# Side-chain swaps in a nanobody modelled against a bacterial exonuclease

Target, a bacterial exonuclease: MKYCAYLDIETTGLSPFTGKLTVIGLYIEEGNDNGIMQLVGDEISSSKLIQMMKNITMLYTYNGARFDLPFIKAKLNVDLTQYCRHKDLMYACWQRNLYGGLKGVERQLGIERKLPDVDGRIAIELWHNYKRYGHRDSLARLLKYNEEDVLNLREIRERLNI

Starting nanobody, numbered sequentially: QVQLVESGGGMVQPGGSLRLSCAASGFFVWISRLSWVRRAPGKGPEWVSTISASGNTKDYADSVKGRFTISRDNAKNTLYLQMNSLKPEDTALYYCAKINFGLRGDKYYWGQGTQVTVSS

A model of the two together, with the target as the first chain:
Amino acid sequence: MKYCAYLDIETTGLSPFTGKLTVIGLYIEEGNDNGIMQLVGDEISSSKLIQMMKNITMLYTYNGARFDLPFIKAKLNVDLTQYCRHKDLMYACWQRNLYGGLKGVERQLGIERKLPDVDGRIAIELWHNYKRYGHRDSLARLLKYNEEDVLNLREIRERLNI
Amino acid sequence: QVQLVESGGGMVQPGGSLRLSCAASGFFVWISRLSWVRRAPGKGPEWVSTISASGNTKDYADSVKGRFTISRDNAKNTLYLQMNSLKPEDTALYYCAKINFGLRGDKYYWGQGTQVTVSS
């Protein structure tokens, strides 16, 4: 049984030494079955992440070799490459002259976003609004943003035919 | 194959309570976002509530907020809907639903439904 998974994290900052993991999102697929799992805030732990990785044989990210995986290793002491193969779609995009970050590549491939006004900086603000003021709508919007990122990784992979 | 089996419906007086259950099998329940949807007589489907795979994020239609509580037990592959302070307008066939994400649009899987009837 071989699962493909697509991972994206949200954080309070770019450095794992000053920032925190706020969301770990995974889109997981096998055959016609699929789903999205998100670990949020205090729910994030090494044991839960390792459990999510069961039966995953290939992990896709965008820029995850430089950001997501090192951040997870620093915060949770979990090296995801010990559980599965990893392919960073950013390098596959570069080989095809697709540049401009995730949103830039999406536009070039004709992939639409439902939340076009949300980016990494706004994602941080949404988390802080939730934590500071209890705005549940901010958390919901952050989770929809993360969900869209992992679904769009699958779209990119399909468009790249890999 | 995806199986969703609802139970716990019945007849109840206004102000009463019911707890619906949905037994799920044939898919990876622990990664699935699950929902309750209802269909009142002569009306189209109405979304009621959604729960995340982990159970930590719950959302409700305005018409049921404060009265209904969604929950899940991943060890038992079961989704629940606790319905309190029931009103006649809650009368409907209640469905458990699973979403599969697709490149050409999402696919929804439904159970057969369980009937809830609220009347004097």
């Amino acid at each position: 049984m071989k699962y493909c998974a697509y991972l994206d994290i949200e954080t309070t900052g770019l450095s794992p030494f000053t920032g925190k993991l706020t969301v770990i999102g995974l889109y997981i697929e096998e055959g016609n079955d699929n789903g999205i799992m998100q670990l949020v805030g205090d729910e994030i732990s090494s044991s839960k992440l390792i459990q999510m990785m069961k039966n995953i044989t290939m992990l896709y990210t965008y820029n995850g070799a430089r950001f997501d995986l090192p951040f997870i290793k620093a915060k949770l002491n979990v090296d995801l490459t010990q559980y599965c193969r990893h392919k960073d779609l950013m390098y596959a995009c570069w080989q095809r002259n697709l540049y401009g970050g995730l949103k830039g590549v999406e536009r070039q491939l004709g992939i639409e976003r439902k939340l076009p006004d949300v980016d990494g900086r706004i994602a941080i603000e949404l988390w802080h609004n939730y934590k500071r003021y209890g705005h549940r709508d901010s958390l919901a919007r952050l989770l929809k943003y993360n969900e869209e990122d992992v679904l769009n990784l699958r779209e990119i992979r399909e468009r790249l035919n890999i | 194959q995806v199986q969703l089996v609802e139970s716990g419906g019945g007849m109840v007086q206004p102000g009463g309570s019911l707890r619906l259950s949905c037994a799920a099998s044939g898919f990876f329940v622990w990664i699935s976002r699950l929902s309750w949807v209802r269909r009142a007589p002569g009306k189209g489907p109405e979304w009621v509530s959604t729960i995340s795979a982990s159970g930590n994020t719950k959302d409700y239609a305005d018409s049921v907020k404060g009265r209904f509580t969604i929950s899940r037990d991943n060890a038992k592959n079961t989704l629940y809907l606790q319905m309190n302070s029931l009103k006649p307008e809650d009368t409907a066939l209640y469905y458990c639903a699973k979403i599969n994400f697709g490149l050409r649009g999402d696919k929804y899987y439904w159970g057969q439904g369980t009937q809830v009837t609220v009347s004097s």

All structures and changes in binding were predicted by computation, not measured.

## 1. L103A

Binder L103, in CDR3, lay against target R154, E155 and E158. With L103A, the binder was expected to bind about as tightly as the starting design. Alanine only grazed E155 and E158, suggesting that leucine's contacts with this charged patch were worth little.

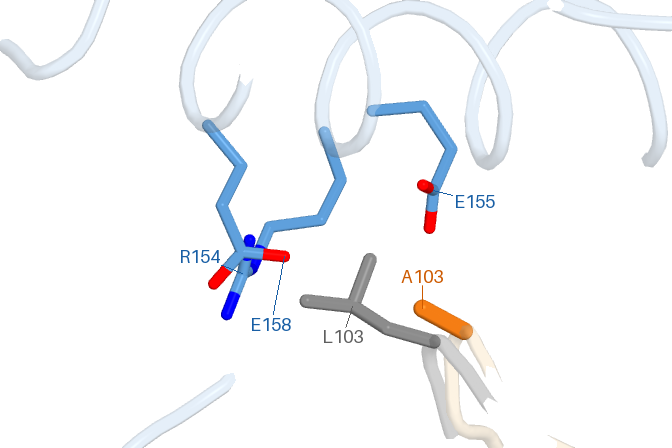
L103A beside target R154, E155 and E158, with the old side chain gray, the new one orange and target residues blue. Only one of the repeated predictions is pictured each time, with dashes for its possible hydrogen bonds; the text counts only contacts that most of the models share.

## 2. L103T

The same leucine, against target R154, E155 and E158, was swapped for polar threonine. With L103T in place, predicted binding was about the same as for the running best, still the starting design. Threonine retained only the E155 contact, again implying little need for a large hydrophobic group.

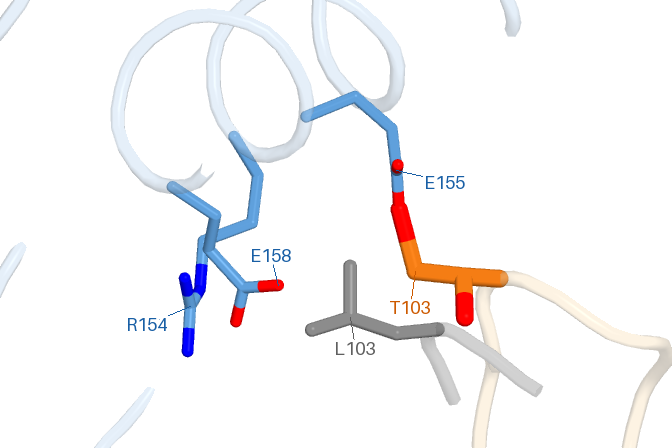
L103T with target R154, E155 and E158.

## 3. F27K

Binder F27, in CDR1, made only glancing contact with target D33. Predicted affinity for F27K was essentially unaltered. Lysine reached target M1 and formed a salt bridge with E30, while binder F28 gained packing. These gains may have been offset, as F28 lost its backbone hydrogen bond to D33 and binder W30 left target M37.

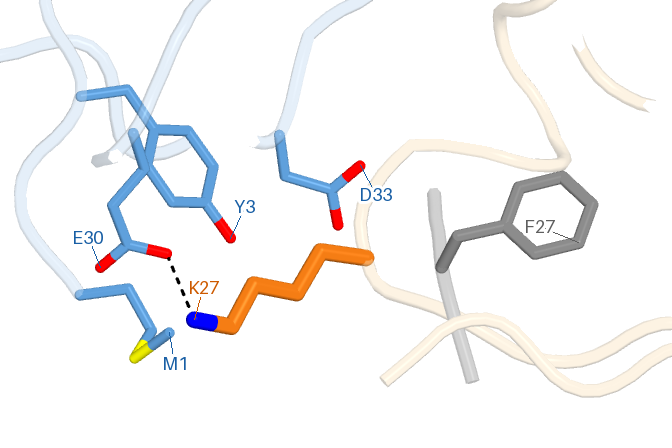
F27K with target M1, Y3, E30 and D33.

## 4. S54L

Binder S54, in CDR2, scarcely reached target M37, Q38 and E43. In the model, S54L appeared to boost binding greatly, and this variant became the running best. Leucine settled against target M37 and L39, probably covering a hydrophobic strand surface that serine had left open. Binder I31 also gained contact with M37 as A53 lost it, and binder N56 added a hydrogen bond to the target Q38 backbone.

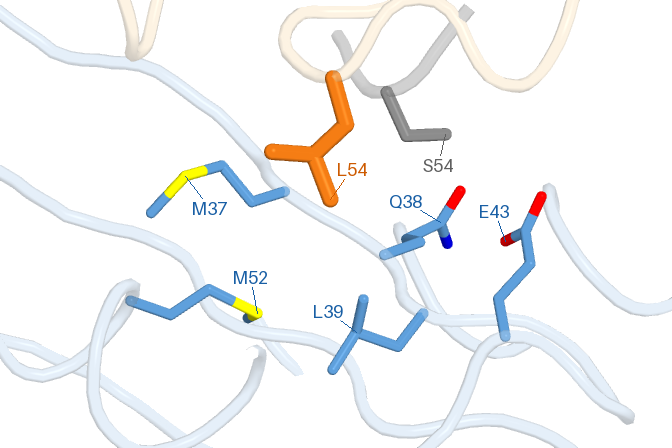
S54L with target M37, Q38, L39, E43 and M52.

## 5. F101Y

Binder F101, in CDR3, contacted target Y27, N34, G35, I36 and L151, with a backbone hydrogen bond to N34. With F101Y, the binder was expected to bind less tightly than the running best. Tyrosine kept these contacts, and both it and binder G102 gained backbone hydrogen bonds to target R154. The contacts did not explain the decline, although placing a hydroxyl in a largely nonpolar site may have been costly.

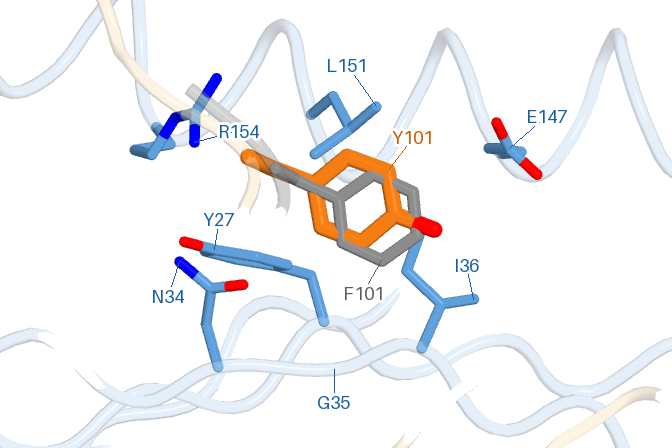
F101Y among target Y27, N34, G35, I36, L151 and R154.

## 6. R33I

Binder R33, in CDR1, formed a salt bridge with target E147. With R33I in place, computed binding was far weaker than for the running best. The complex could not be modelled reliably, but uncharged isoleucine cannot pair with glutamate, making loss of the bridge a likely cause.

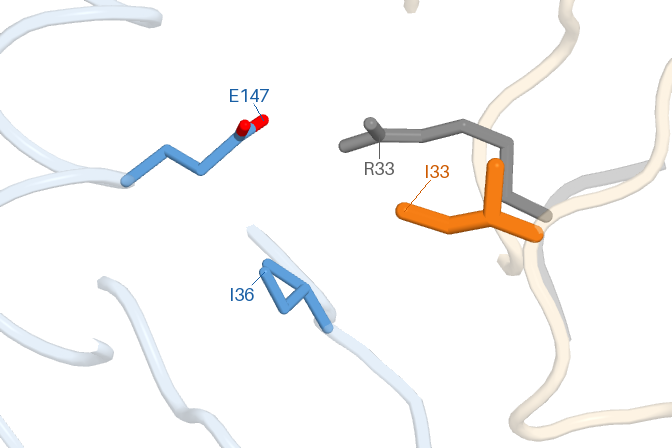
R33I with target I36 and E147.

## 7. I31V

Binder I31, in CDR1, rested on target I28, N34, G35 and M37. Predicted affinity for I31V was reduced. Valine kept G35 and M37 and made a backbone hydrogen bond with target I36, but no longer reached I28 or N34. Isoleucine's extra carbon apparently supplied useful packing.

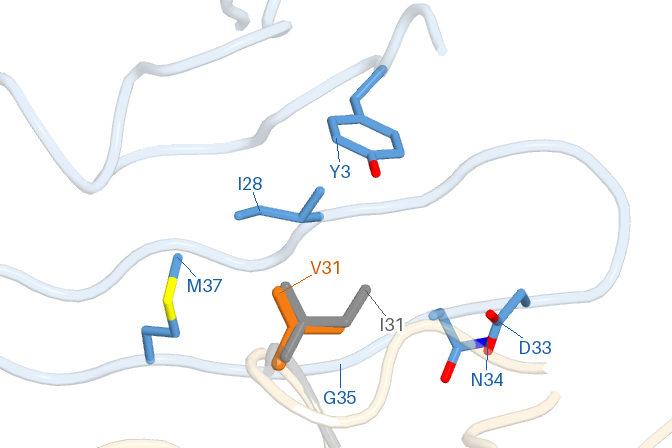
I31V with target Y3, I28, D33, N34, G35 and M37.

## 8. F28L

Binder F28, in CDR1, touched target Y3 and D33 and made a backbone hydrogen bond to D33. In the model, F28L appeared to strengthen binding, and it joined S54L in the running best. Leucine preserved those contacts, while binder W30 gained contact with target Y3. The smaller side chain may have given the tryptophan room to settle.

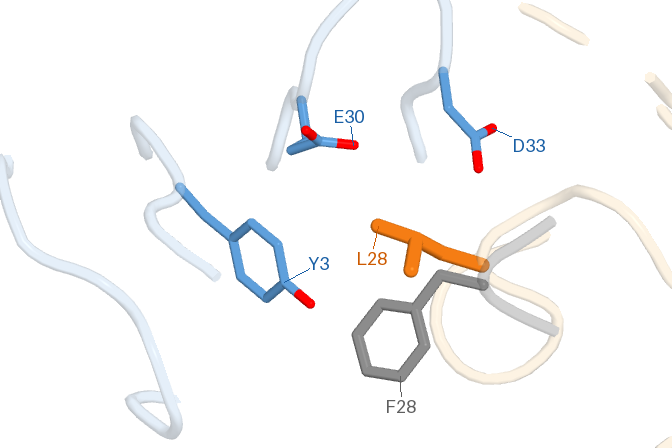
F28L with target Y3, E30 and D33.

## 9. S32F

Binder S32, in CDR1, lightly brushed target D33 and N34. With S32F, the binder was expected to bind far less tightly. No dependable bound structure emerged, so the cause was uncertain. A phenyl ring may simply not have fitted so close to the target strand.

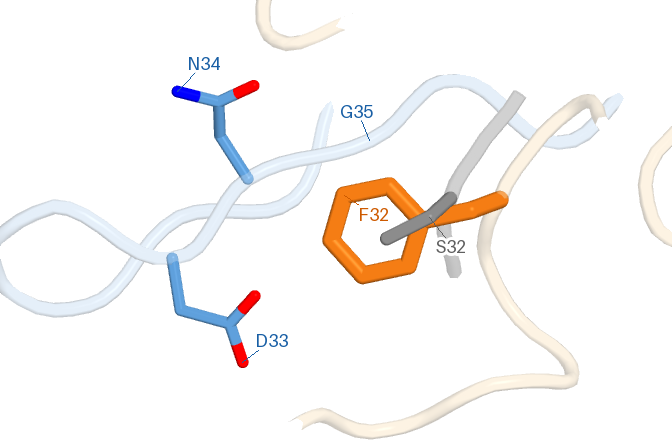
S32F with target D33, N34 and G35.

## 10. I31Y

Binder I31 contacted target I28, N34, G35 and M37, and its backbone paired with that of I36. With I31Y in place, predicted binding was weaker than for the running best. Tyrosine added a hydrogen bond to the target M52 backbone but lost N34 and G35. Binder W30 moved from target Y3 to Q51 and M52, and binder F101 left G35, suggesting that the bulky ring disturbed the surrounding fit.

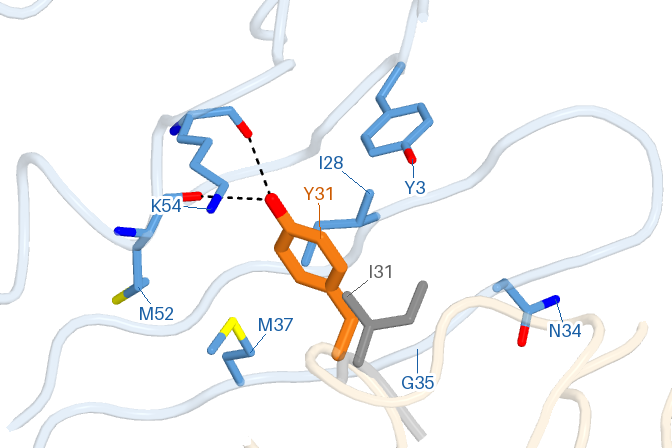
I31Y among target Y3, I28, N34, G35, M37 and M52.

## 11. N56F

Binder N56, in CDR2, hydrogen-bonded to target E43 and the Q38 backbone. Computed affinity for N56F was about unchanged. Phenylalanine instead lay against target L39, K48 and Q51, and other contacts shifted, with binder L54 leaving L39 and binder I31 losing its backbone bond to target I36. New packing seemed roughly to balance the lost interactions.

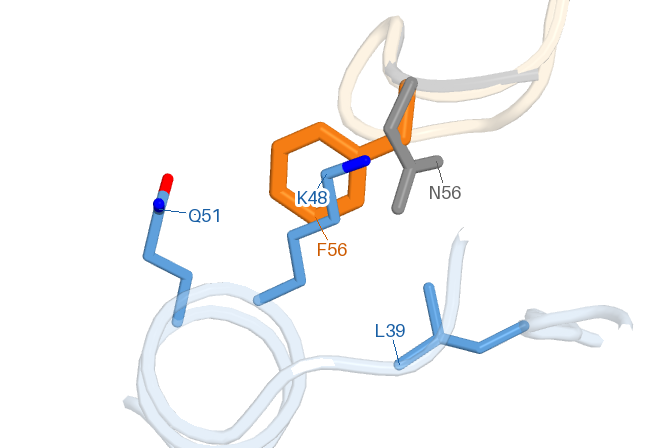
N56F with target L39, K48 and Q51, the old binder superimposed on the new pose.

## 12. L103V

In the running best, binder L103 leaned only on target E155. In the model, L103V appeared to be neutral. Valine kept that contact, consistent with the tolerance seen for alanine and threonine.

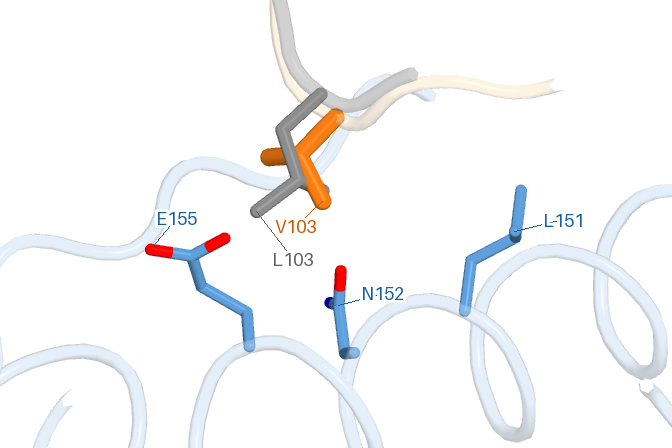
L103V with target L151, N152 and E155.

## 13. A53M

Binder A53, in CDR2, had marginal contact with target I36 and M37. With A53M, the binder was expected to bind much less tightly. The model could not place this variant with confidence. Although the nearby target residues were hydrophobic, there was possibly no space for methionine's long side chain.

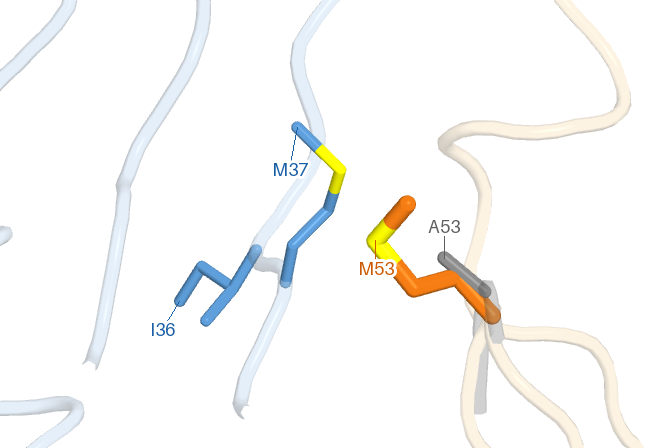
A53M with target I36 and M37.

## 14. I31V

Binder I31, against target I28, N34, G35 and M37, was again swapped for valine, now with F28L present. With I31V in place, modelled binding was weaker than for the running best. The backbone bond to target I36 survived, but contacts with I28 and N34 were lost once more, supporting the inference that valine was too short.

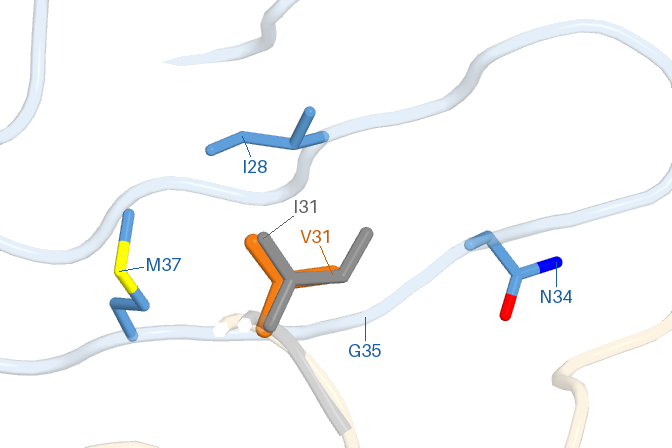
I31V with target I28, N34, G35 and M37.

## 15. F101L

In the running best, binder F101 contacted target N34, G35, I36 and L151. Predicted affinity for F101L was improved, and the swap was carried forward. Leucine gave up packing against N34 but kept the backbone hydrogen bond to it, retained the other contacts and added target Y27 and E147. Elsewhere, binder L28 reached target E30 and binder L103 reached L151, although binder I31 left target M37 and binder D106 neared the like-charged E147. Taken with F101Y, this suggested that a compact aliphatic group fitted the site better than an aromatic ring.

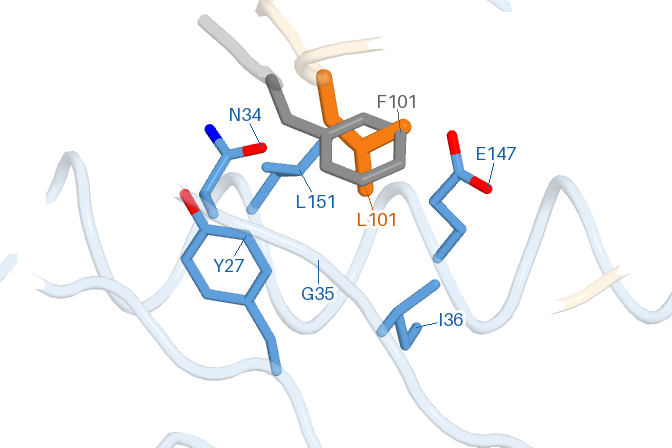
F101L with target Y27, N34, G35, I36, E147 and L151.

## 16. S32T

Binder S32, still just grazing target D33 and N34, was swapped for threonine. In the model, S32T appeared to compromise binding severely. Threonine only skimmed N34, and despite some new packing elsewhere, the salt bridge from binder K98 to target D33 disappeared. Binder L28 and W30 also lost contact with target E30 and I28, respectively. Together with S32F, this suggested that even one added methyl group could unsettle the neighbouring interface.

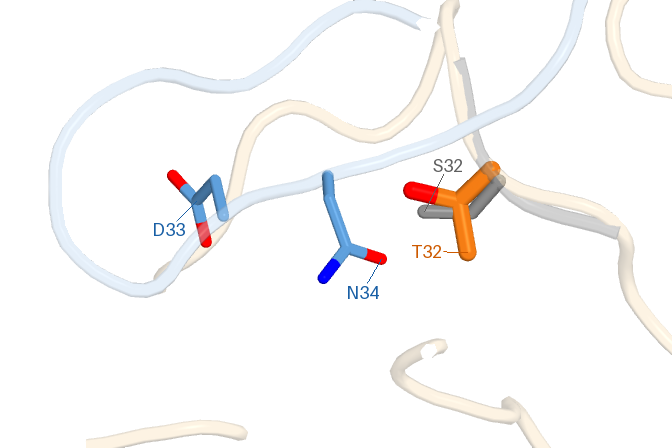
S32T with target D33 and N34.

## The overall best and the target's preferences

The best design combined F28L, S54L and F101L and was predicted to bind far more tightly than the start, through a confidently modelled interface.

Final sequence: QVQLVESGGGMVQPGGSLRLSCAASGFLVWISRLSWVRRAPGKGPEWVSTISALGNTKDYADSVKGRFTISRDNAKNTLYLQMNSLKPEDTALYYCAKINLGLRGDKYYWGQGTQVTVSS

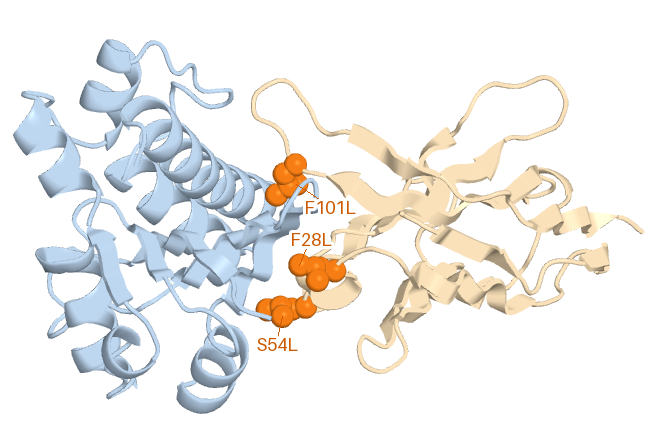
The final complex, with the target pale blue, the binder pale orange and the side chains changed by F28L, S54L and F101L as orange spheres.

The predictions favored a binder that covered the target strand from D33 to L39 with well-fitted aliphatic side chains. Leucine at binder position 54, over target M37 and L39, gave the largest predicted gain. Leucine was also preferred to phenylalanine at 28, beside target Y3, and at 101, between target Y27, I36 and L151. Position 31 favored isoleucine, which reached target I28 while its backbone paired with I36.

Around this packing, the predictions favored keeping binder R33 opposite target E147. The salt bridge from binder K98 to target D33 may also have mattered, though no swap isolated it. Binder positions 27, 56 and 103 tolerated the swaps tried without benefit.

The models argued against removing the charge at binder position 33, shortening or enlarging I31, placing tyrosine at 101, and adding bulk at S32 or A53. Those last two residues, like S54, hardly touched the target, so sparse contact alone did not mean there was room for a larger side chain.